Engineer: The target is the Activator of Hsp90 ATPase homologue 1/2-like C-terminal domain-containing protein from Actinomycetes: MTDGTLETIDGRPALRFERTLAHSVERVWRAVSVPAELERWFPAAAEWTPATGETFEAYGATGEVIEVDAPHRLAWTFGGERYSFDLTAEGDGCRLIFIHVFGDRAIAAQTAAGWETYFARLEPHLAGGFLSEAEAHGSWDRWEELHERYAERFGVDPTPGRQFLEAQRAGQ

The starting binder is a nanobody, numbered sequentially along its chain: EVQLVESGGGLVQPGRSLTLSCAASGFYIGNAVMGWYRQAPGKQRELVAAIGGSSITYADSVKGRFTISRDNAKNSIYLQMNSLRPEDTALYYCAAAFYIFWKSYWGQGTQVTVSS

Backbone model:
């Protein structure tokens, strides 16, 4: 597993995560595209096919599927931000690249900590198990550790992420 | 577009009551930890009350006097402030902390002033 990287794509901040998975491209494709599978490990599950041009709603915001090339590429927008999975065969397994293009570099560290805790749930799901959200972020202790590390690495002010965490702990 | 709009601030005498409202748009408040924060001049912003799921937390300085509530149908939260004191004078902010986006949104604030 590799840590996420902060990049610039089309003048916007972007996070990139790469994973090497001991599962076929076809198996990983179902995990990233089928709503019933997404809800087991991903932070949001849209009710979608998916099909290019299809719109969907989740959590009070609107999204659109912008590219589907099964079993290799899925891209969508949601809440004005862009997301993509790219899957390629790597031996008997799969190389997964996830990119999230977002609007505000100031929240890059907390966003990266969030994604890393959710990607920790992918391999357990592929293996037929289940890792809960609380377990993945260590009742927020793991998330806090990741956030501080990403803030230092990215050179961003950790205050926004610390305020978010304080709010989460105050509400449970 | 996520927006939080506070209202209900004003000038009140000590011992009186005031109700603040925060209307949210662009998201369902059930998907966030909602909260009230305040900032007095020259002070850091501090938590007043938070509500998430079935859990409610209050700052020690307001326990027994303030009550946070949520109305999912109106996508709004409220802060009932009773037995107001001069030290409650502050700019009060509504905030939403999204678990699934790891991000907080803030309103512009409503002023509460408690004086004779």
């Amino acid at each position: 597993m590799t840590d996420g990287t902060l990049e610039t794509i089309d003048g916007r901040p972007a996070l990139r995560f790469e994973r090497t998975l001991a599962h076929s491209v076809e198996r990983v494709w179902r995990a990233v595209s089928v709503p019933a599978e997404l809800e087991r490990w991903f932070p949001a599950a849209a009710e979608w096919t998916p099909a290019t041009g299809e719109t969907f709603e989740a959590y009070g915001a609107t999204g659109e599927v912008i590219e589907v090339d099964a079993p290799h590429r899925l891209a969508w927008t949601f809440g004005g931000e862009r997301y993509s999975f790219d899957l390629t065969a790597e031996g008997d397994g799969c190389r997964l690249i996830f990119i999230h293009v977002f609007g505000d570099r100031a929240i890059a560290a907390q966003t990266a900590a969030g994604w890393e805790t959710y990607f920790a749930r992918l391999e357990p799901h592929l293996a037929g198990g289940f890792l809960s959200e609380a377990e993945a972020h260590g009742s927020w202790d793991r998330w806090e550790e990741l956030h501080e590390r990403y803030a230092e690495r990215f050179g961003v002010d950790p205050t926004p992420g610390r305020q978010f965490l304080e709010a989460q702990r105050a509400g449970q | 577009e996520v927006q939080l709009v506070e209202s209900g601030g004003g000038l009140v005498q000590p011992g009186r009551s005031l109700t603040l409202s925060c209307a949210a748009s662009g998201f369902y408040i059930g998907n966030a930890v909602m909260g009230w924060y305040r900032q007095a001049p020259g002070k850091q912003r501090e938590l007043v009350a938070a509500i998430g799921g079935s859990s409610i937390t209050y700052a020690d300085s307001v326990k027994g006097r303030f009550t946070i509530s949520r109305d999912n149908a109106k996508n709004s939260i409220y802060l009932q402030m009773n037995s107001l004191r001069p030290e409650d004078t502050a700019l009060y902010y509504c905030a939403a902390a999204f678990y699934i986006f790891w991000k907080s949104y803030w309103g512009q604030g409503t002023q509460v002033t408690v004086s004779s």

Analyst: The structures and outcomes here are all computed predictions about the interface, not measurements.

Engineer: The first trial pairs T57→M with W102→I. Binder T57 hydrogen-bonds to the backbone of target A170, while W102, in CDR3, nestles among target residues including P43, W115, Y118 and F164. For binding, is this an upgrade or a downgrade?

Analyst: A large predicted downgrade. The variant has no reliable pose, so its contacts are unknown, and neither mutation can be blamed alone.

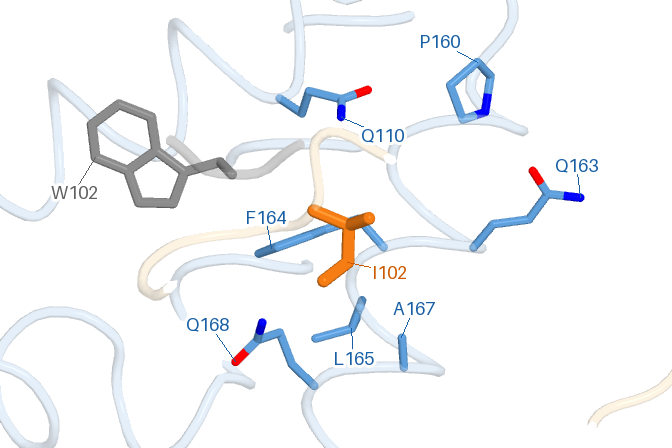
W102→I laid onto the earlier pose near target Q110, F164 and Q168, with the old side chain gray, the new one orange and target residues blue. The close-ups each come from a single predicted structure, whose polar contacts are dashed; the text goes by what most predictions agree on, which may be fewer bonds.

Engineer: Next is A97→I. Binder A97, in CDR3, rests against target F164, and its backbone hydrogen-bonds to Q168. Worth it?

Analyst: Probably not; binding is predicted to fall. The new pose is uncertain, but a branched side chain may be too bulky so close to that target helix.

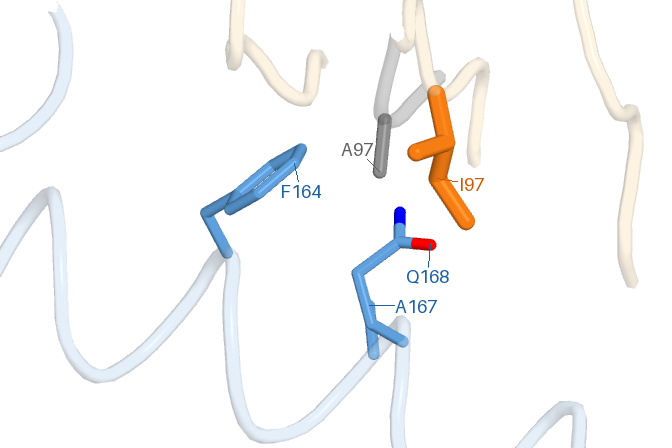
A97→I beside target F164, A167 and Q168.

Engineer: Binder S55, in CDR2, touches target Q172. In which direction does S55→L push binding, combined with W102→I at the target's aromatic pocket?

Analyst: Sharply downward in the prediction, with no dependable pose. Both trials containing isoleucine 102 fare badly, which casts suspicion on it without isolating it.

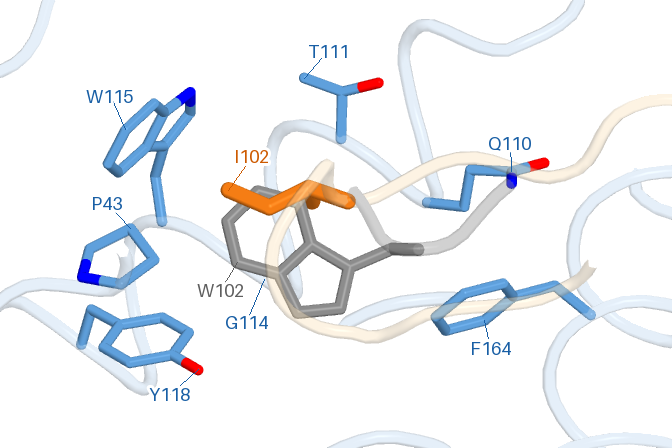
W102→I among target P43, W115, Y118 and F164.

Engineer: Is A97→G with F98→L an upgrade or a downgrade? Binder A97 lies against target F164 and Q168, which F98 only grazes.

Analyst: A predicted downgrade. There is no trustworthy pose to explain it, though glycine removes alanine's methyl group and could loosen the loop.

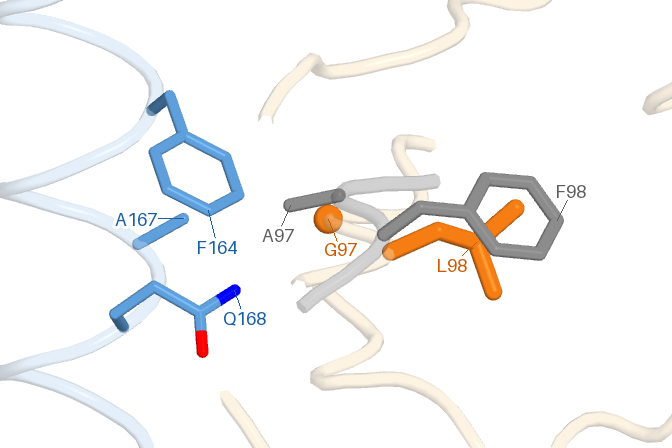
A97→G and F98→L near target F164, A167 and Q168.

Engineer: Is G52→D with S104→G worth making? Binder G52 just brushes target G171, as S104 does target F164.

Analyst: Probably not; weaker binding is expected. The variant cannot be placed reliably, and those faint contacts don't explain the loss. The start remains the best design so far.

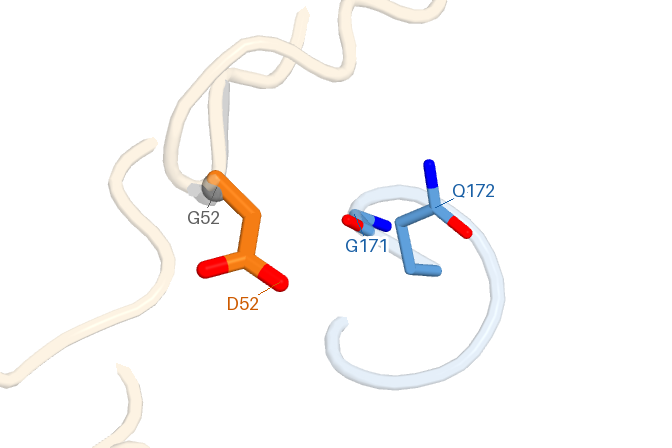
G52→D laid onto the earlier pose beside target G171 and Q172.

Engineer: Which way do I100→V and K103→R push binding? In CDR3, I100 sits against target P43 and Y59, and K103 against target I107.

Analyst: Strongly upward, by prediction, making this the best design so far, and both mutations carry forward. V100 keeps the same partners. R103 still lies along I107 and adds a salt bridge to target E81. That charge pairing plausibly helps, though this trial alone cannot divide the credit.

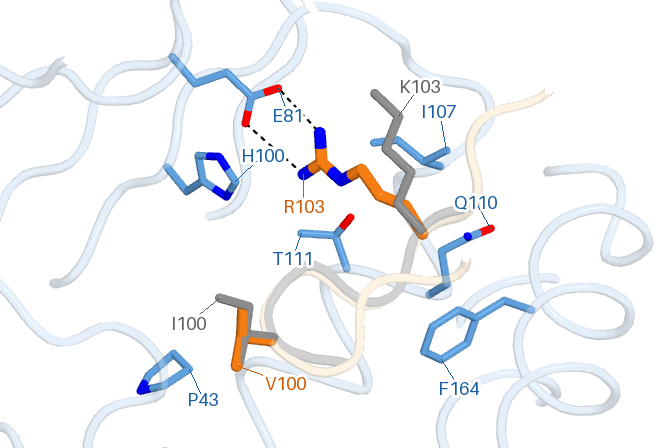
K103→R and I100→V with target P43, E81 and I107.

Engineer: On that design, are F98→Y and V100→W an upgrade or a downgrade? Binder F98 skims target F164 and Q168, and V100 meets P43 and Y59.

Analyst: A computed downgrade. Y98 reaches target Y59, and W100 adds target A44 to valine's partners. The added contact brings no benefit, perhaps because the larger side chains fit awkwardly against these target loops.

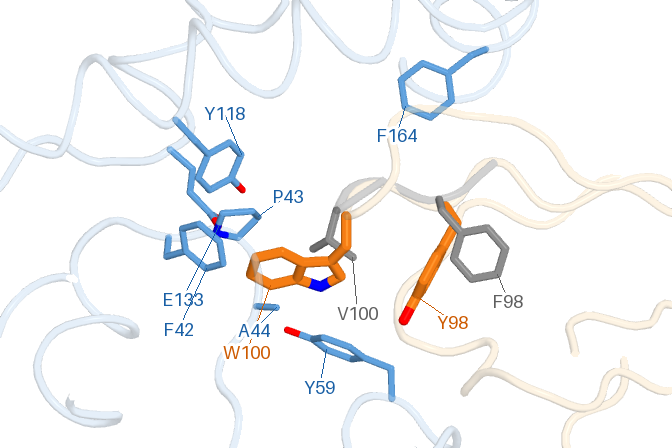
V100→W and F98→Y near target P43, A44 and Y59.

Engineer: How about Y28→T in CDR1, where the tyrosine now makes only glancing contact with target Y59 and G60? Worth it?

Analyst: Probably, yes. A gain in binding is predicted, and T28 joins the best design so far. Its backbone hydrogen-bonds to the backbone of target Y59, so the smaller side chain may let the two loops approach more closely.

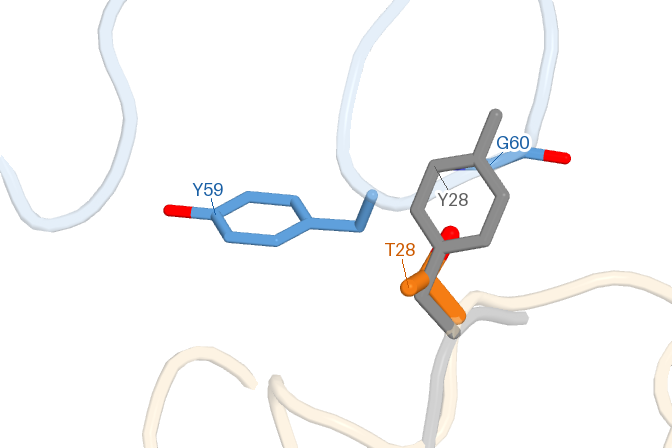
Y28→T beside target Y59 and G60.

Engineer: Binder F98 now leans on target Y59, while W102 fills the aromatic pocket and bonds through its backbone to target Q110. Where do F98→V and W102→S send binding?

Analyst: Nowhere much; predicted binding stays about level, and neither mutation is kept. V98 grazes target F164 and Q168. S102 keeps the Q110 bond but gives up the pocket packing. New contacts elsewhere, including binder Y99 with target T117 and H137, may compensate. Tryptophan therefore looks replaceable in this combination.

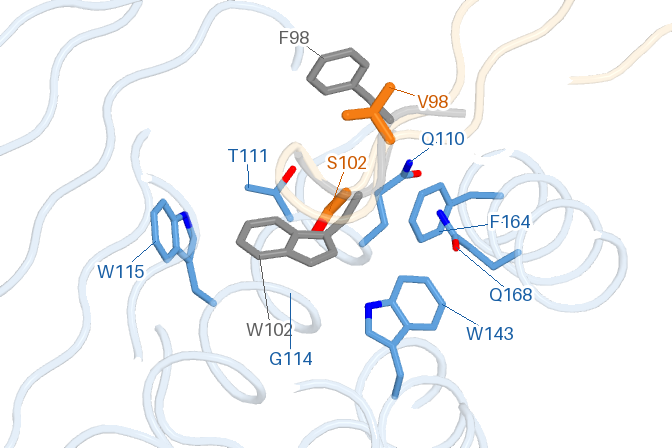
W102→S and F98→V with target Q110, W115, F164 and Q168.

Engineer: Binder R103 pairs with target E81 and rests on I107. Is the reversal R103→K, alone, an upgrade or a downgrade?

Analyst: A large predicted downgrade, which isolates arginine's value. Lysine keeps both the salt bridge and the I107 contact here, so the contacts don't explain the gap. Arginine's broad, flat guanidinium group may offer better hydrogen-bonding geometry than lysine's amine.

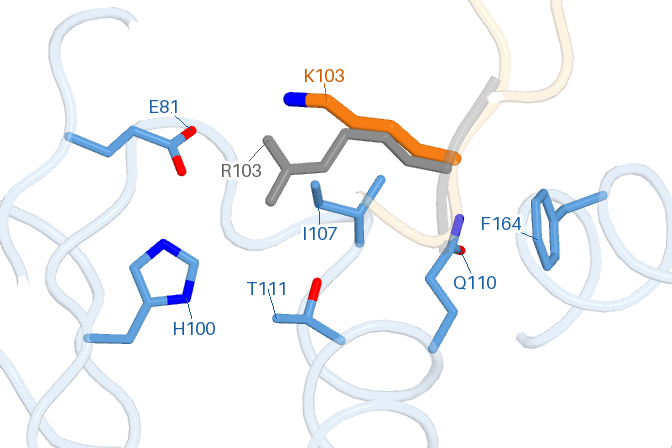
R103→K near target E81 and I107.

Engineer: Consider V33→L with G52→L. Binder V33 sits against target Q168 and G171, and G52 scarcely reaches G171. Worth it?

Analyst: Probably not; binding is predicted to fall steeply. L33 keeps valine's partners, but L52 finds no stable contact. Binder S55 loses its hold on target Q172, and binder A97 its bond to Q168. The added bulk may displace the binder from the end of that helix.

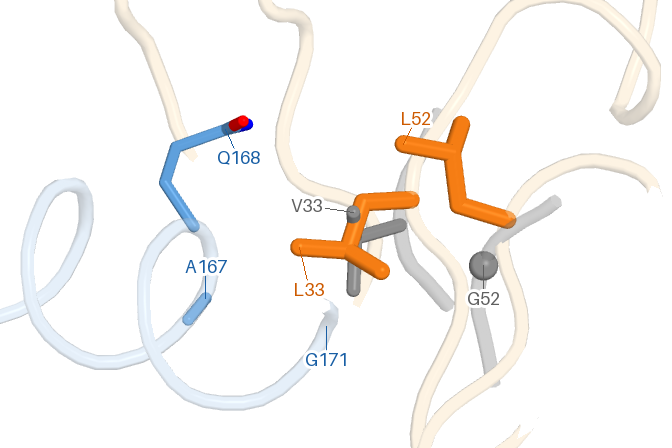
V33→L and G52→L near target A167, Q168 and G171.

Engineer: In which direction do F98→L and F101→D move binding? Binder F98 contacts target Y59, and F101 contacts target F78.

Analyst: Upward, in the prediction, and both enter the best design so far. L98 only brushes target F164 and Q168, and D101 hardly meets T111. Elsewhere, binder V33 gains contact with target A167, and binder Y99 hydrogen-bonds to target Y118. The benefit may come indirectly from how CDR3 settles, and it belongs to the pair.

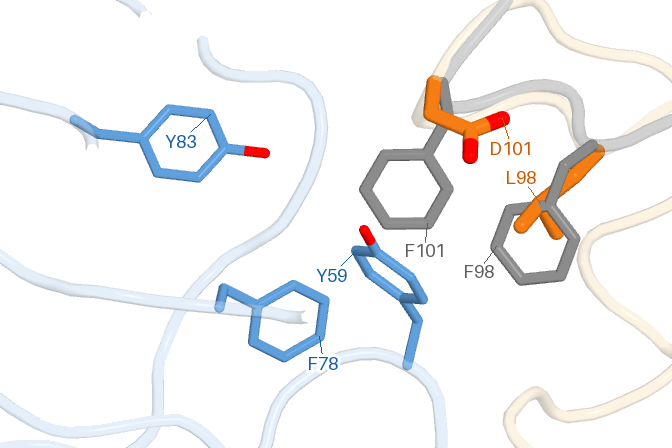
F98→L and F101→D with target Y59, F78 and Y83.

Engineer: Binder T28 and T57 hydrogen-bond to the target backbone at Y59 and A170, respectively. Is T28→I with T57→G an upgrade or a downgrade?

Analyst: A downgrade is expected. I28 lies against target Y59 and G60, while G57 makes little contact with A170. Both hydrogen bonds disappear, and the new packing apparently cannot replace them.

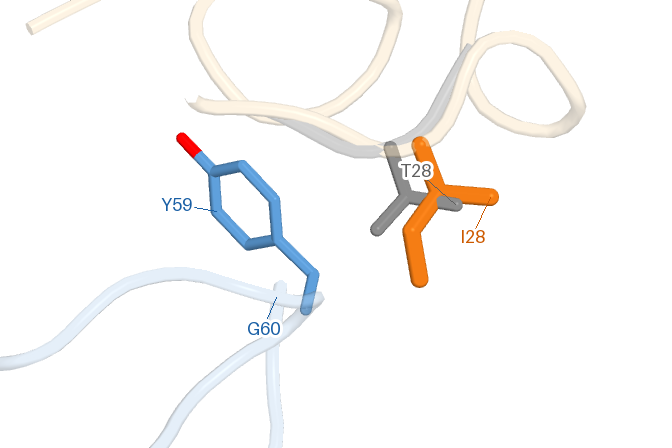
T28→I beside target Y59 and G60.

Engineer: Is R103→G worthwhile, at the binder position that meets target E81 and I107?

Analyst: Probably not; a large drop in binding is predicted. The pose is unresolved, but glycine has no side chain to pair with E81 or cover I107, which likely accounts for the loss.

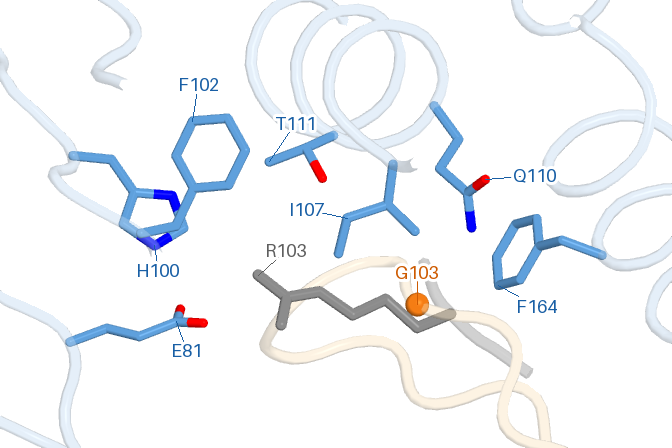
R103→G near target E81, H100 and I107.

Engineer: Which way does binding go with V100→A and S104→G? Binder V100 rests on target Y59, and S104 lightly touches target Q163 and F164.

Analyst: Far downward, as modelled. A100 still meets Y59 and G104 still grazes F164, but binder Y99 loses a hydrogen bond to target E133. Smaller residues may leave CDR3 less well braced. Both trials with glycine 104 lose ground, although neither tests it alone.

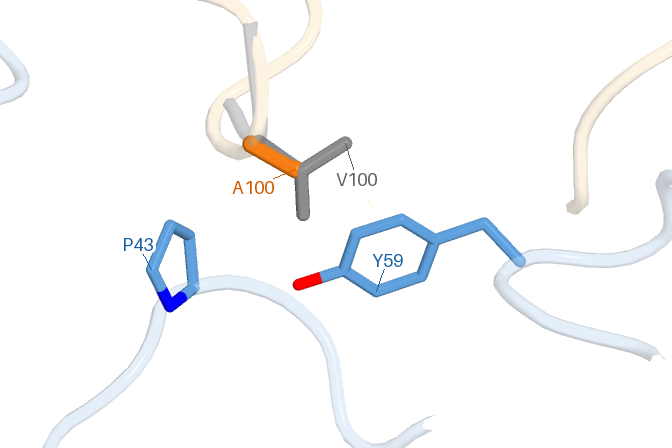
V100→A beside target P43 and Y59.

Engineer: Is W102→Y an upgrade or a downgrade? The binder's tryptophan spans the target pocket, touching P43, T111, G114, W115, Y118, W140, W143 and F164.

Analyst: A predicted downgrade. Tyrosine keeps the backbone bond to target Q110 and much of the packing, but misses P43, T111 and W115. Binder Y99 also loses its hydrogen bonds to target Y118 and E133. Since the serine variant holds level, smaller size alone is an unlikely explanation, and the disturbance of Y99 may matter.

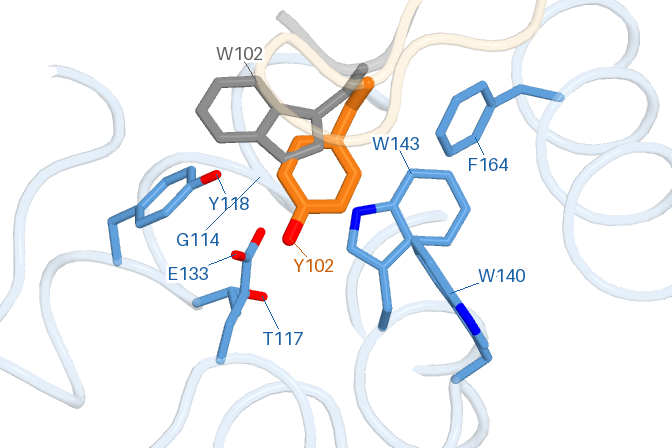
W102→Y among target Y118, E133, W140, W143 and F164.

Engineer: What about A97→Q, where the binder's alanine touches target F164 and bonds through its backbone to Q168? Worth it?

Analyst: Probably not; much weaker binding is predicted. Glutamine keeps those contacts and adds packing against target A167 and Q168. However, binder V33 loses A167, and binder Y99 loses its bonds to target Y118 and E133. The longer side chain seems to fit at its neighbours' expense.

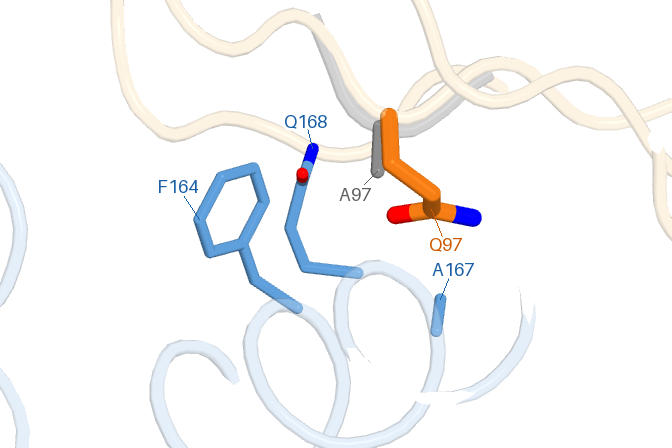
A97→Q beside target F164, A167 and Q168.

Engineer: Which design ranks highest overall?

Analyst: The one carrying Y28→T, F98→L, I100→V, F101→D and K103→R. It has a confidently modelled interface and is predicted to bind far better than the start: EVQLVESGGGLVQPGRSLTLSCAASGFTIGNAVMGWYRQAPGKQRELVAAIGGSSITYADSVKGRFTISRDNAKNSIYLQMNSLRPEDTALYYCAAALYVDWRSYWGQGTQVTVSS

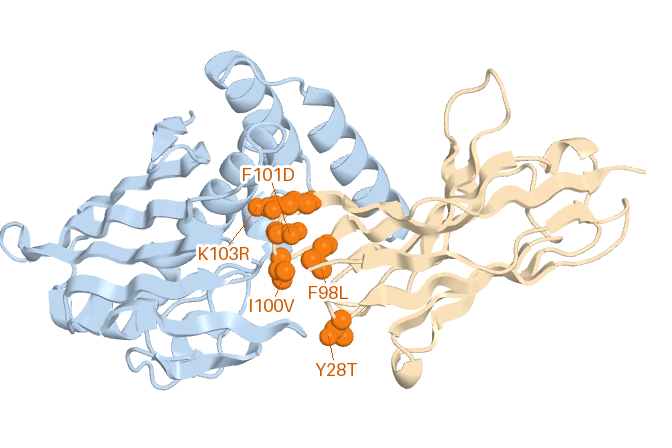
The whole final complex, with the target pale blue, the binder pale orange and side chains that differ from the start as orange spheres.

Engineer: So what does this target want from a binder?

Analyst: The predictions most clearly favor arginine at binder position 103, against target E81 and I107; even lysine falls well short. They also favor alanine at 97, close to target F164 and Q168, and threonine at 28, where the backbone pairs with target Y59. At 102, tryptophan suits the aromatic pocket better than tyrosine, though serine is tolerated alongside V98. Binder Y99 is never varied, but its hydrogen bonds to target Y118 and E133 look worth preserving.

Evidence from paired mutations is less specific. It favors valine at binder positions 33 and 100, L98 together with D101, and small polar residues at 55 and 57 that bond to the target backbone. It argues against isoleucine at 102, glycine at 104 and larger residues at 52. Above all, the predictions favor keeping R103 and avoiding added bulk beside the target helix that runs through F164 and Q168.